Student: What surface does this nanobody cover on its target, a DnaD domain protein from Eubacteriales?

The target sequence is: MYSKVIEFYLKKINSTASFSEVKLIDSYIDEMEEDLIIEAMNITIKNNKANTRYATRYIKAILDNWLNENITTLKQYRSKGGEQNARDEPTKRSFKKGYGTKI

The starting nanobody is: QVQLVESGGGLVQAGGSLRLSCAASRRISDFRAVAWFRQAPGKEREFVAKINLRSGFTTYGDSVKGRFTISRDKGKNTVYLQMDSLKPEDTAVYYCAARDRVWRSFILYEFEYWGQGTQVTVSS

Here is the predicted structure of the unmutated complex.
């Protein structure tokens, strides 16, 4: 059974990936859902970072931020308001008033 | 050479419980991850559960979350799938699969080793 994470990464994000880049991306499969890793790749494409020399570092930053916030599943990510809110919302503060309400 | 052997399958009534075991010809700690998959007749193989053997991180398929638990018994060097609140739709052949700790050139395959499977049948 093919790894959907590595296949997506090589096809959509970094077709010239080094061994160390592939190994880095692969390591996140041990810590979080594969669908969430693919969501980080979708964000990378949306922000025009795919197929740049920064692509892997950009994905790593997204994934590390999610791990620091204990977001390891796609459901957790979406329940916290998605891309922008999950990145900017400290888990120990309530400065986003209304507890997940925006605007 | 790696061989995986599933055991603990059988017939159980709906609402019942069953525990599957996965034993390997090598120490389970020599693997990076162990997972359970299942396949019902006429259906595609479905992911059930995975455990990372270093971090302990677990993930579950949506259809089994809250009912199934994957675990490892360090003393017995075995990976288990505890299946509770069983339903007729859980009827399938259950497969144990493992990922080697040693990184290989076949990184496109998530799981390198597979067992022969054990039948689980849940009667209504």
């Amino acid at each position: 059974m093919y790894s959907k994470v590595i296949e997506f990464y090589l096809k959509k994000i970094n077709s010239t990936a080094s061994f160390s880049e592939v190994k880095l991306i692969d390591s996140y499969i041990d810590e979080m859902e594969e669908d969430l890793i693919i969501e980080a790749m979708n964000i990378t494409i949306k922000n025009n970072k795919a197929n740049t020399r920064y692509a892997t570092r950009y994905i790593k930053a997204i994934l590390d931020n999610w791990l620091n916030e204990n977001i390891t599943t796609l459901k957790q990510y979406r329940s916290k308001g998605g891309e922008q809110n999950a990145r900017d919302e400290p888990t120990k503060r309530s400065f986003k008033k209304g507890y997940g309400t925006k605007i | 050479q790696v061989q995986l052997v599933e055991s603990g399958g059988g017939l159980v009534q709906a609402g019942g419980s069953l525990r599957l075991s996965c034993a390997a010809s090598r120490r389970i700690s020599d693997f990076r991850a162990v997972a359970w998959f299942r396949q019902a007749p006429g259906k595609e193989r479905e992911f059930v559960a995975k455990i990372n053997l270093r971090s302990g991180f677990t993930t579950y398929g949506d259809s089994v979350k809250g009912r199934f638990t994957i675990s490892r018994d360090k003393g017995k060097n075995t990976v288990y799938l505890q299946m509770d609140s069983l339903k007729p739709e859980d009827t399938a052949v259950y497969y144990c699969a493992a990922r080697d700790r040693v990184w290989r050139s076949f990184i496109l395959y998530e799981f390198e080793y597979w067992g022969q499977g054990t039948q689980v049948t849940v009667s209504s």

Tutor: It covers a largely helical surface, with an acidic stretch at Asp26, Asp30, Glu31 and Glu33, a hydrophobic patch around Ile6, Phe19 and Val22, and the N-terminal Met1. Numbering is sequential along each chain, not an antibody scheme. Every structure here is a model, and every outcome is computed rather than measured. Each mutant is compared with the parent, the best design so far.

Student: What happens with p.Asn52Ser and p.Arg54Asp in the binder's CDR2?

Tutor: The pair is predicted to stabilize the complex and is carried forward. Binder Asn52 hydrogen-bonds to target Asp30; the smaller Ser52 still rests against it but bonds to target Glu31, as does binder Ser55. Binder Lys50 switches its salt bridge from target Glu34 to Asp30. This network may outweigh the cost of replacing an unengaged Arg54 with an aspartate near the like-charged Glu31.

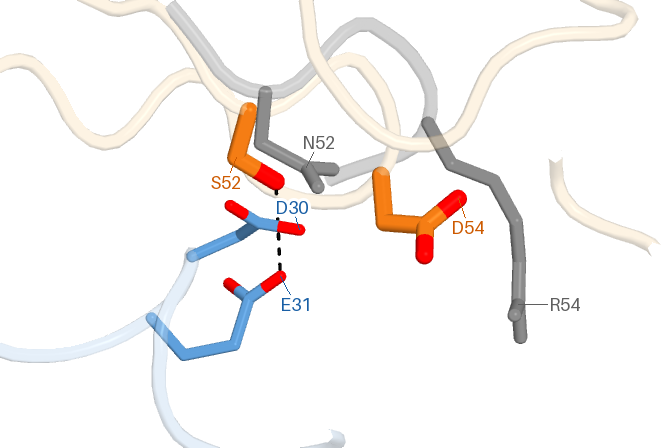
p.Asn52Ser and p.Arg54Asp beside target Asp30 and Glu31, with old side chains gray, new ones orange and target residues blue. Throughout, dashed lines are the polar contacts of just the one model drawn; the text goes by what most predictions agree on, which may be fewer bonds.

Student: And p.Ser55Ala with p.Phe111Tyr?

Tutor: Predicted binding is about the same, so the parent stays. Binder Ala55 cannot hydrogen-bond to target Glu31, and Tyr111 in CDR3 loses a faint contact with target Met1. New contacts, including a bond from binder Ser52 to the target's Asp30 backbone, may compensate.

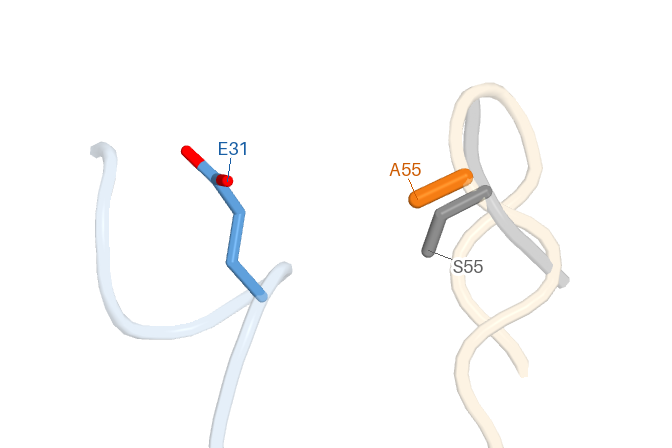
p.Ser55Ala beside target Glu31.

Student: What about p.Ser55Asn and p.Phe57Asn?

Tutor: The calculation strongly disfavors them. In the parent, binder Ser55 bonds to target Glu31, and the Phe57 ring lies against target Glu31, Met32 and Thr72. A small amide probably cannot replace that broad surface, although the mutant has no reliable placement to inspect.

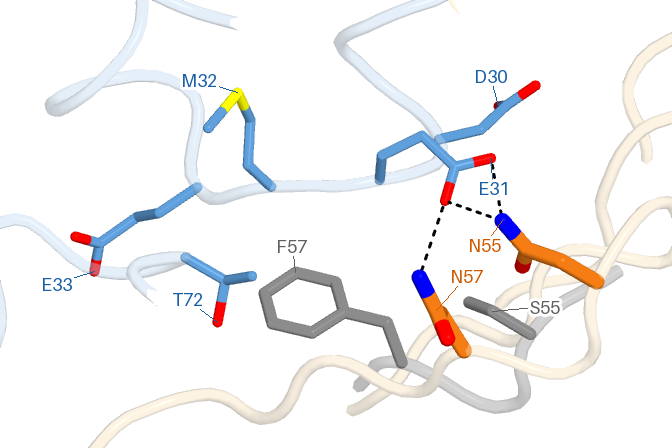
p.Ser55Asn and p.Phe57Asn with target Asp30 through Glu33 and Thr72.

Student: How do p.Phe57Ile and p.Leu108Ile fare?

Tutor: They give a far poorer predicted binder, whose position is uncertain. Binder Leu108, in CDR3, only grazes target Tyr2 and Ser3, so the lost ring at 57 is a natural suspect. Both mutations also add branching near the backbone, however, and either could be responsible.

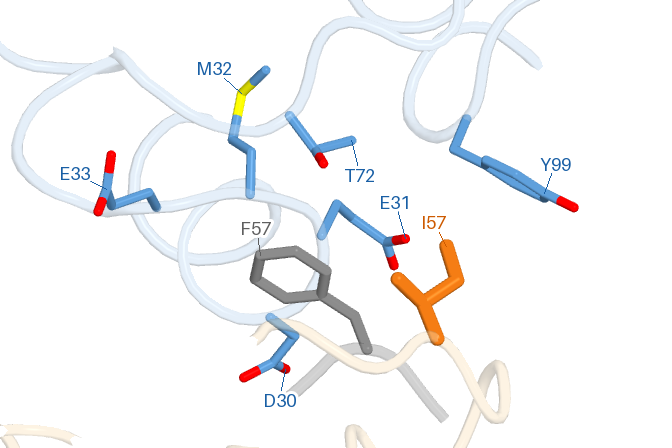
p.Phe57Ile with target Asp30 through Glu33, Thr72 and Tyr99.

Student: What if p.Ser55Asn comes with p.Arg99Asn?

Tutor: That is predicted to destabilize the complex. Binder Arg99, in CDR3, forms salt bridges with target Asp26 and Asp30, while the short, neutral Asn99 holds neither. Binder Asn55 bonds to the target's Asp30 backbone instead of Glu31. The lost charge pairing is the likelier cause.

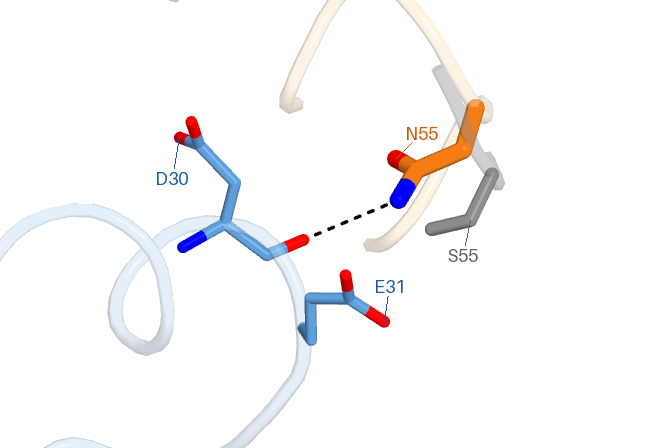
p.Ser55Asn beside target Asp30 and Glu31.

Student: And p.Ser52Phe with p.Ser55Trp?

Tutor: This mutant is heavily disfavored and cannot be placed with confidence. Both binder serines hydrogen-bond to target Glu31 in the parent. Large aromatics remove those hydroxyls and probably crowd a closely fitting loop.

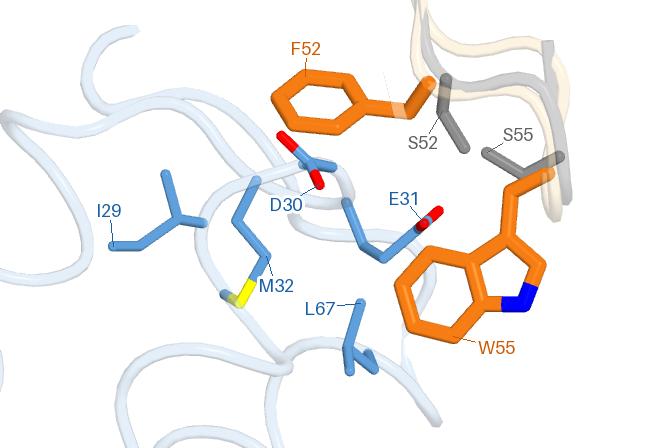
p.Ser52Phe and p.Ser55Trp overlaid on the parent's pose, near target Ile29 through Met32 and Leu67.

Student: What do p.Phe57Ile and p.Thr59Asp do?

Tutor: They make a poorer predicted binder, which shifts on the target. Binder Ile57 touches target Met32 and Glu33, losing the ring's contacts with Glu31 and Thr72. Where binder Thr59 skims target Glu33, Asp59 bonds to the backbone of target Glu34 but sits near its negative charge. Lost packing and repulsion could both contribute.

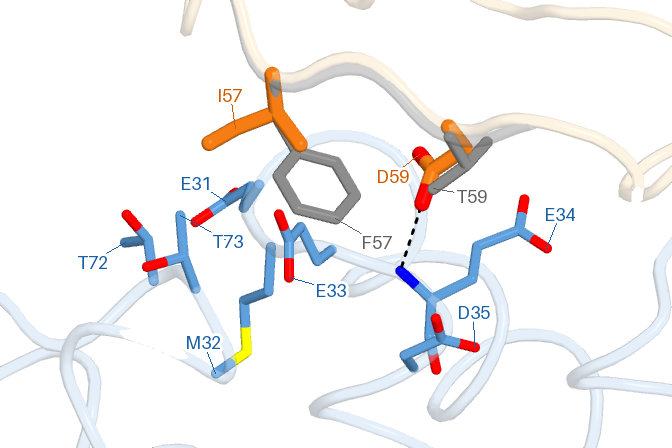
p.Phe57Ile and p.Thr59Asp near target Glu31 through Asp35 and Thr72, with the parent overlaid on the mutant's pose.

Student: How about p.Arg32Lys with p.Thr59Tyr?

Tutor: The calculation disfavors the pair. Binder Arg32, in CDR1, bridges target Asp26 and Asp30, whereas lysine pairs only with Asp30. Binder Tyr59 gains fuller contact with target Glu33. Arginine's broad charged group may span neighboring acids better than lysine's amine.

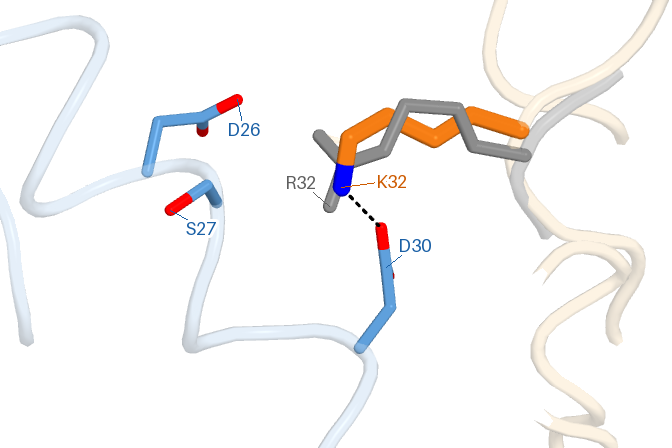
p.Arg32Lys beside target Asp26, Ser27 and Asp30.

Student: And p.Arg99Trp with p.Arg104Tyr?

Tutor: A large destabilization is predicted, with no dependable model of the complex. Binder Arg104 has no steady target contact to lose. Suspicion falls on position 99, where a bulky neutral ring replaces the charged partner of target Asp26 and Asp30.

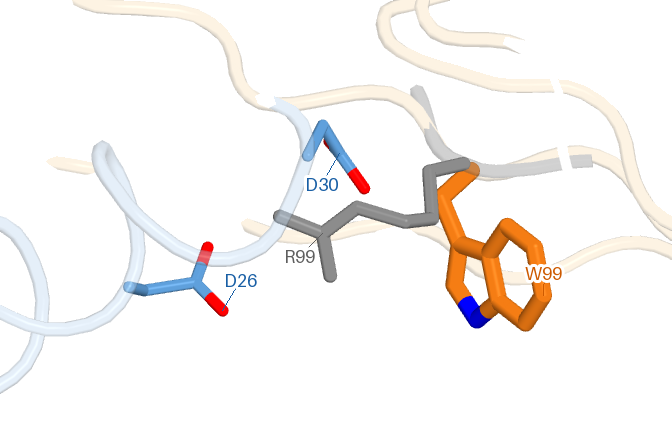
p.Arg99Trp overlaid on the parent's pose, beside target Asp26 and Asp30.

Student: What comes of p.Arg104Val and p.Tyr109Leu?

Tutor: The prediction is essentially unchanged, and the parent is kept. Neither residue at binder position 104 engages the target. Binder Tyr109 lies against target Met1 and Tyr2, while leucine only brushes Met1 and Ser3, suggesting that this packing contributes little here.

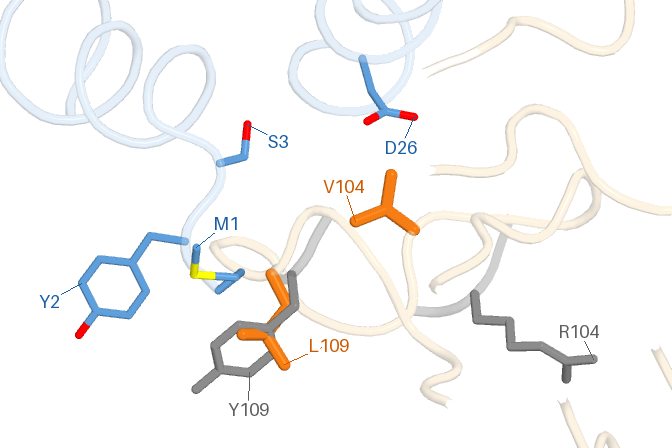
p.Arg104Val and p.Tyr109Leu with target Met1, Tyr2, Ser3 and Asp26.

Student: What about p.Leu108Tyr and p.Glu110Arg?

Tutor: This mutant is a better predicted binder and becomes the parent. Binder Tyr108 settles against target Tyr2, which leucine hardly reaches. Binder Glu110 has a backbone hydrogen bond to target Met1 but lies near target Asp30 and Glu34; arginine gives up that bond and removes the like-charge pairing. Binder Tyr109 also gains a hydrogen bond to Asp30. Better packing, less repulsion or both may explain the gain.

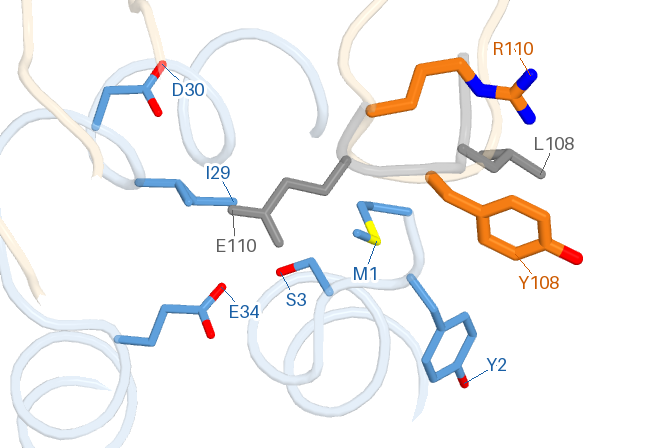
p.Leu108Tyr and p.Glu110Arg with target Met1 through Ser3, Ile29, Asp30 and Glu34.

Student: And p.Arg32Gly with p.Ser105Ala?

Tutor: They are strongly disfavored, leaving the binder's placement unresolved. Glycine removes binder Arg32's salt bridge to target Asp26 and its contact with Asp30, and may loosen CDR1. Binder Ser105 only skims target Phe19, so it seems the lesser loss.

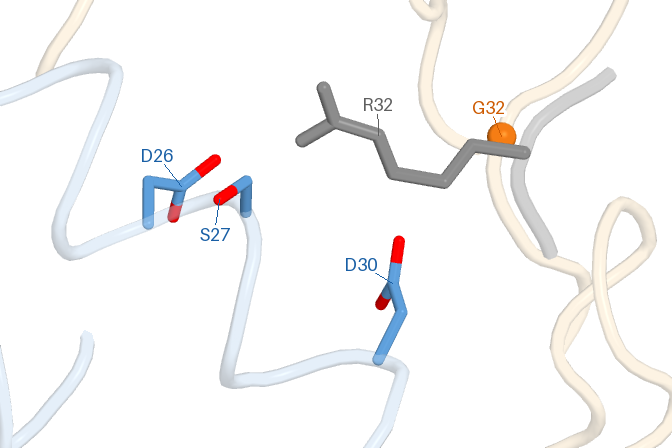
p.Arg32Gly beside target Asp26, Ser27 and Asp30.

Student: How do p.Arg32Leu and p.Arg104Tyr compare with the parent?

Tutor: They yield a much poorer predicted binder, again without a trustworthy pose. Leucine supplies bulk but cannot pair with target Asp26, which suggests that charge matters. Binder Arg104 only grazes target Phe19, but tyrosine there cannot be cleared, since both mutants carrying it fare badly.

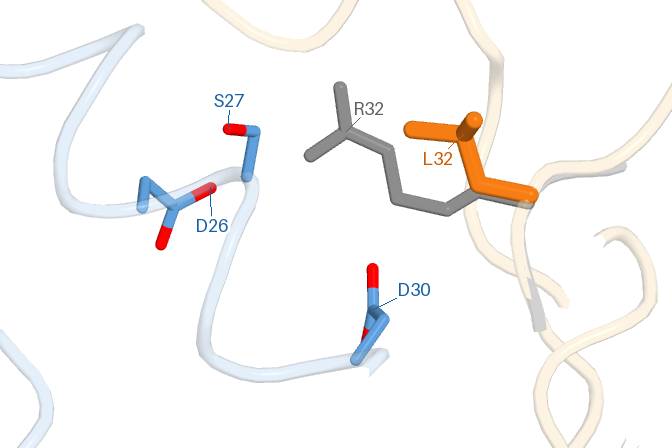
p.Arg32Leu beside target Asp26, Ser27 and Asp30.

Student: What happens with p.Ala33Thr and p.Ile107Ser?

Tutor: The calculation favors them, and both pass into the parent. In CDR1, binder Thr33 keeps alanine's contact with target Asp30 and adds a hydrogen bond to it. In CDR3, Ser107 gives up isoleucine's marginal touch on target Ile6. The new bond is a plausible explanation, though its effect is not isolated.

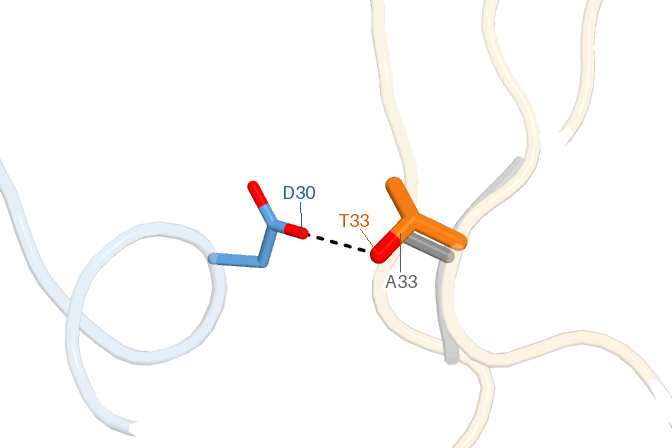
p.Ala33Thr beside target Asp30.

Student: And p.Arg32Asp with p.Arg99Glu?

Tutor: These are predicted to destabilize the complex severely, and no convincing arrangement emerges. Binder Arg32 has only light contacts in this parent, but Arg99 still bridges target Asp26 and Asp30. Reversing both charges would presumably set acids against acids.

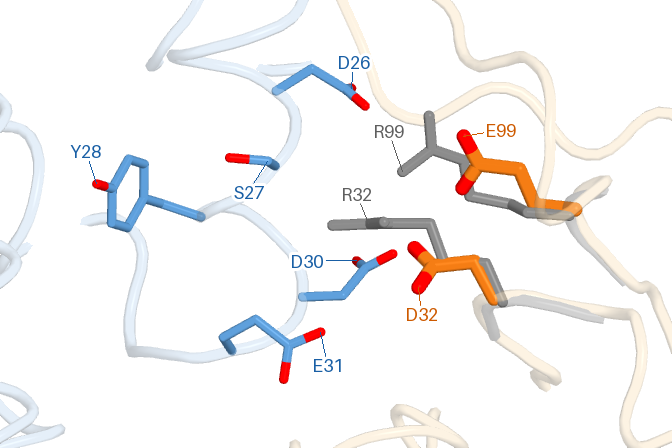
p.Arg32Asp and p.Arg99Glu overlaid on the parent's pose, near target Asp26, Ser27, Tyr28, Asp30 and Glu31.

Student: What about p.Arg32Lys with p.Arg99Asn?

Tutor: That mutant is also a far poorer predicted binder, too uncertain in position to assign contacts. Each mutation appears in an earlier disfavored pair. Keeping a positive charge at binder position 32 apparently cannot cover for losing Arg99's bridges to target Asp26 and Asp30.

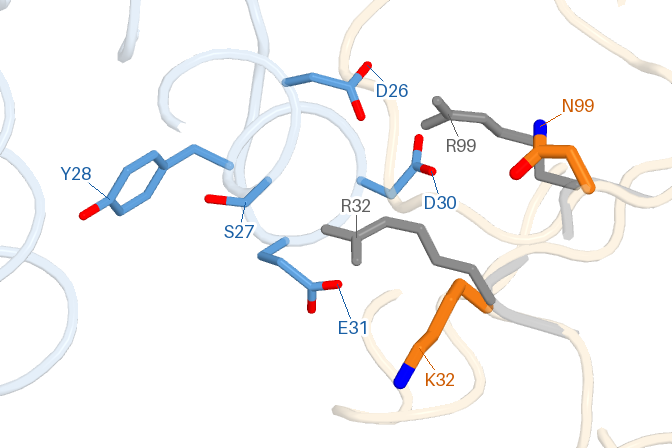
p.Arg32Lys and p.Arg99Asn overlaid on the parent's pose, near target Asp26, Ser27, Tyr28, Asp30 and Glu31.

Student: How do p.Tyr108Val and p.Phe111Glu fare?

Tutor: The calculation disfavors them by a wide margin. In this parent, binder Tyr108 nestles against target Ile6, Leu10 and Val22, which the shorter valine scarcely reaches. Binder Glu111 loses a faint contact with target Met1 and adds negative charge. The binder shifts, and its Thr33 and Lys50 lose their bonds to target Asp30, so the damage appears to spread beyond CDR3.

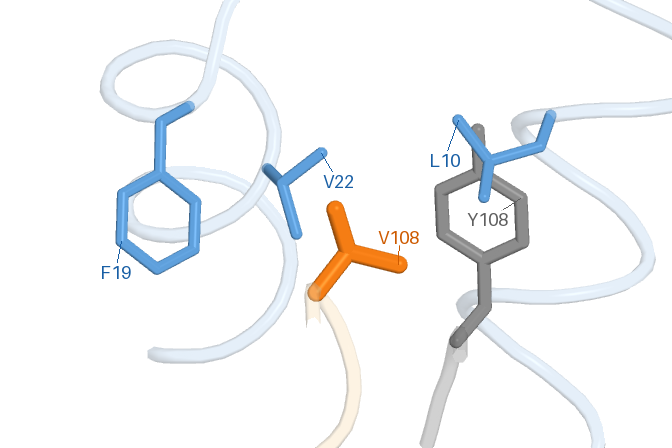
p.Tyr108Val near target Leu10, Phe19 and Val22, with the parent overlaid on the mutant's pose.

Student: And p.Ser52Asn with p.Ser107Leu?

Tutor: They are predicted to destabilize the complex greatly, and the pose is unreliable. The binder loses Ser52, a hydrogen-bond partner of target Glu31, while Ser107 has no steady contact to lose. The starting design accommodates both Asn52 and a bulky residue at 107, so the contacts do not explain the size of this drop.

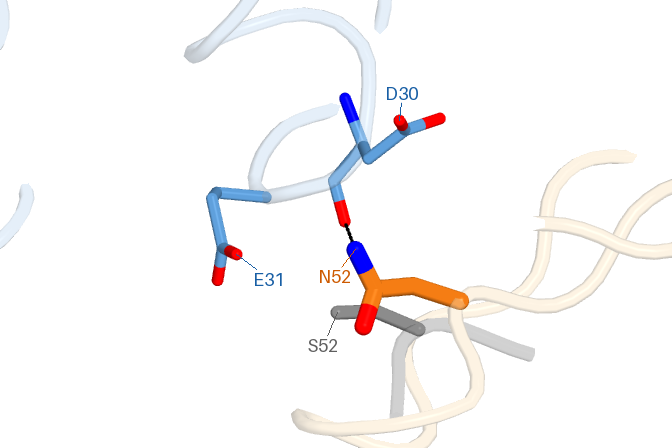
p.Ser52Asn beside target Asp30 and Glu31.

Student: Which design is best overall?

Tutor: The one carrying p.Ala33Thr, p.Asn52Ser, p.Arg54Asp, p.Ile107Ser, p.Leu108Tyr and p.Glu110Arg. It is a far better predicted binder than the start, with moderate confidence in its modeled interface.

Its sequence is: QVQLVESGGGLVQAGGSLRLSCAASRRISDFRTVAWFRQAPGKEREFVAKISLDSGFTTYGDSVKGRFTISRDKGKNTVYLQMDSLKPEDTAVYYCAARDRVWRSFSYYRFEYWGQGTQVTVSS

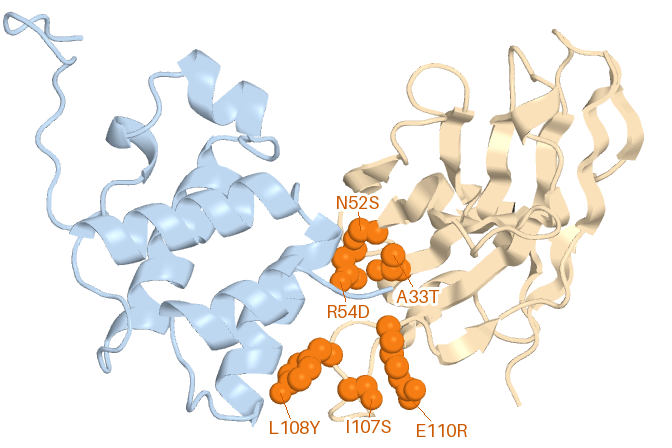
The whole final complex, with the target pale blue, the binder pale orange and side chains that differ from the start as orange spheres.

Student: What does this target want from a binder?

Tutor: The predictions favor positive charges and hydrogen-bond donors around the acidic stretch. Binder Arg99 bridges target Asp26 and Asp30, and binder Lys50, Thr33 and Tyr109 converge on that same Asp30. Small serines at binder positions 52 and 55 suit target Glu31, though alanine seems tolerated at 55. Arginine also appears preferred at binder position 32, despite its light final contacts.

They also favor aromatics on either side: binder Phe57 against target Met32 and Thr72, and binder Trp103, Phe106 and Tyr108 across the hydrophobic patch. Because the mutations come in pairs, these individual roles are inferences. On that basis, the predictions argue against replacing the binder's arginines at 32 and 99, shrinking its rings at 57 and 108, or putting large aromatics at 52 and 55. Acids facing the target's acids are generally best avoided too, although the favored design retains one at 54.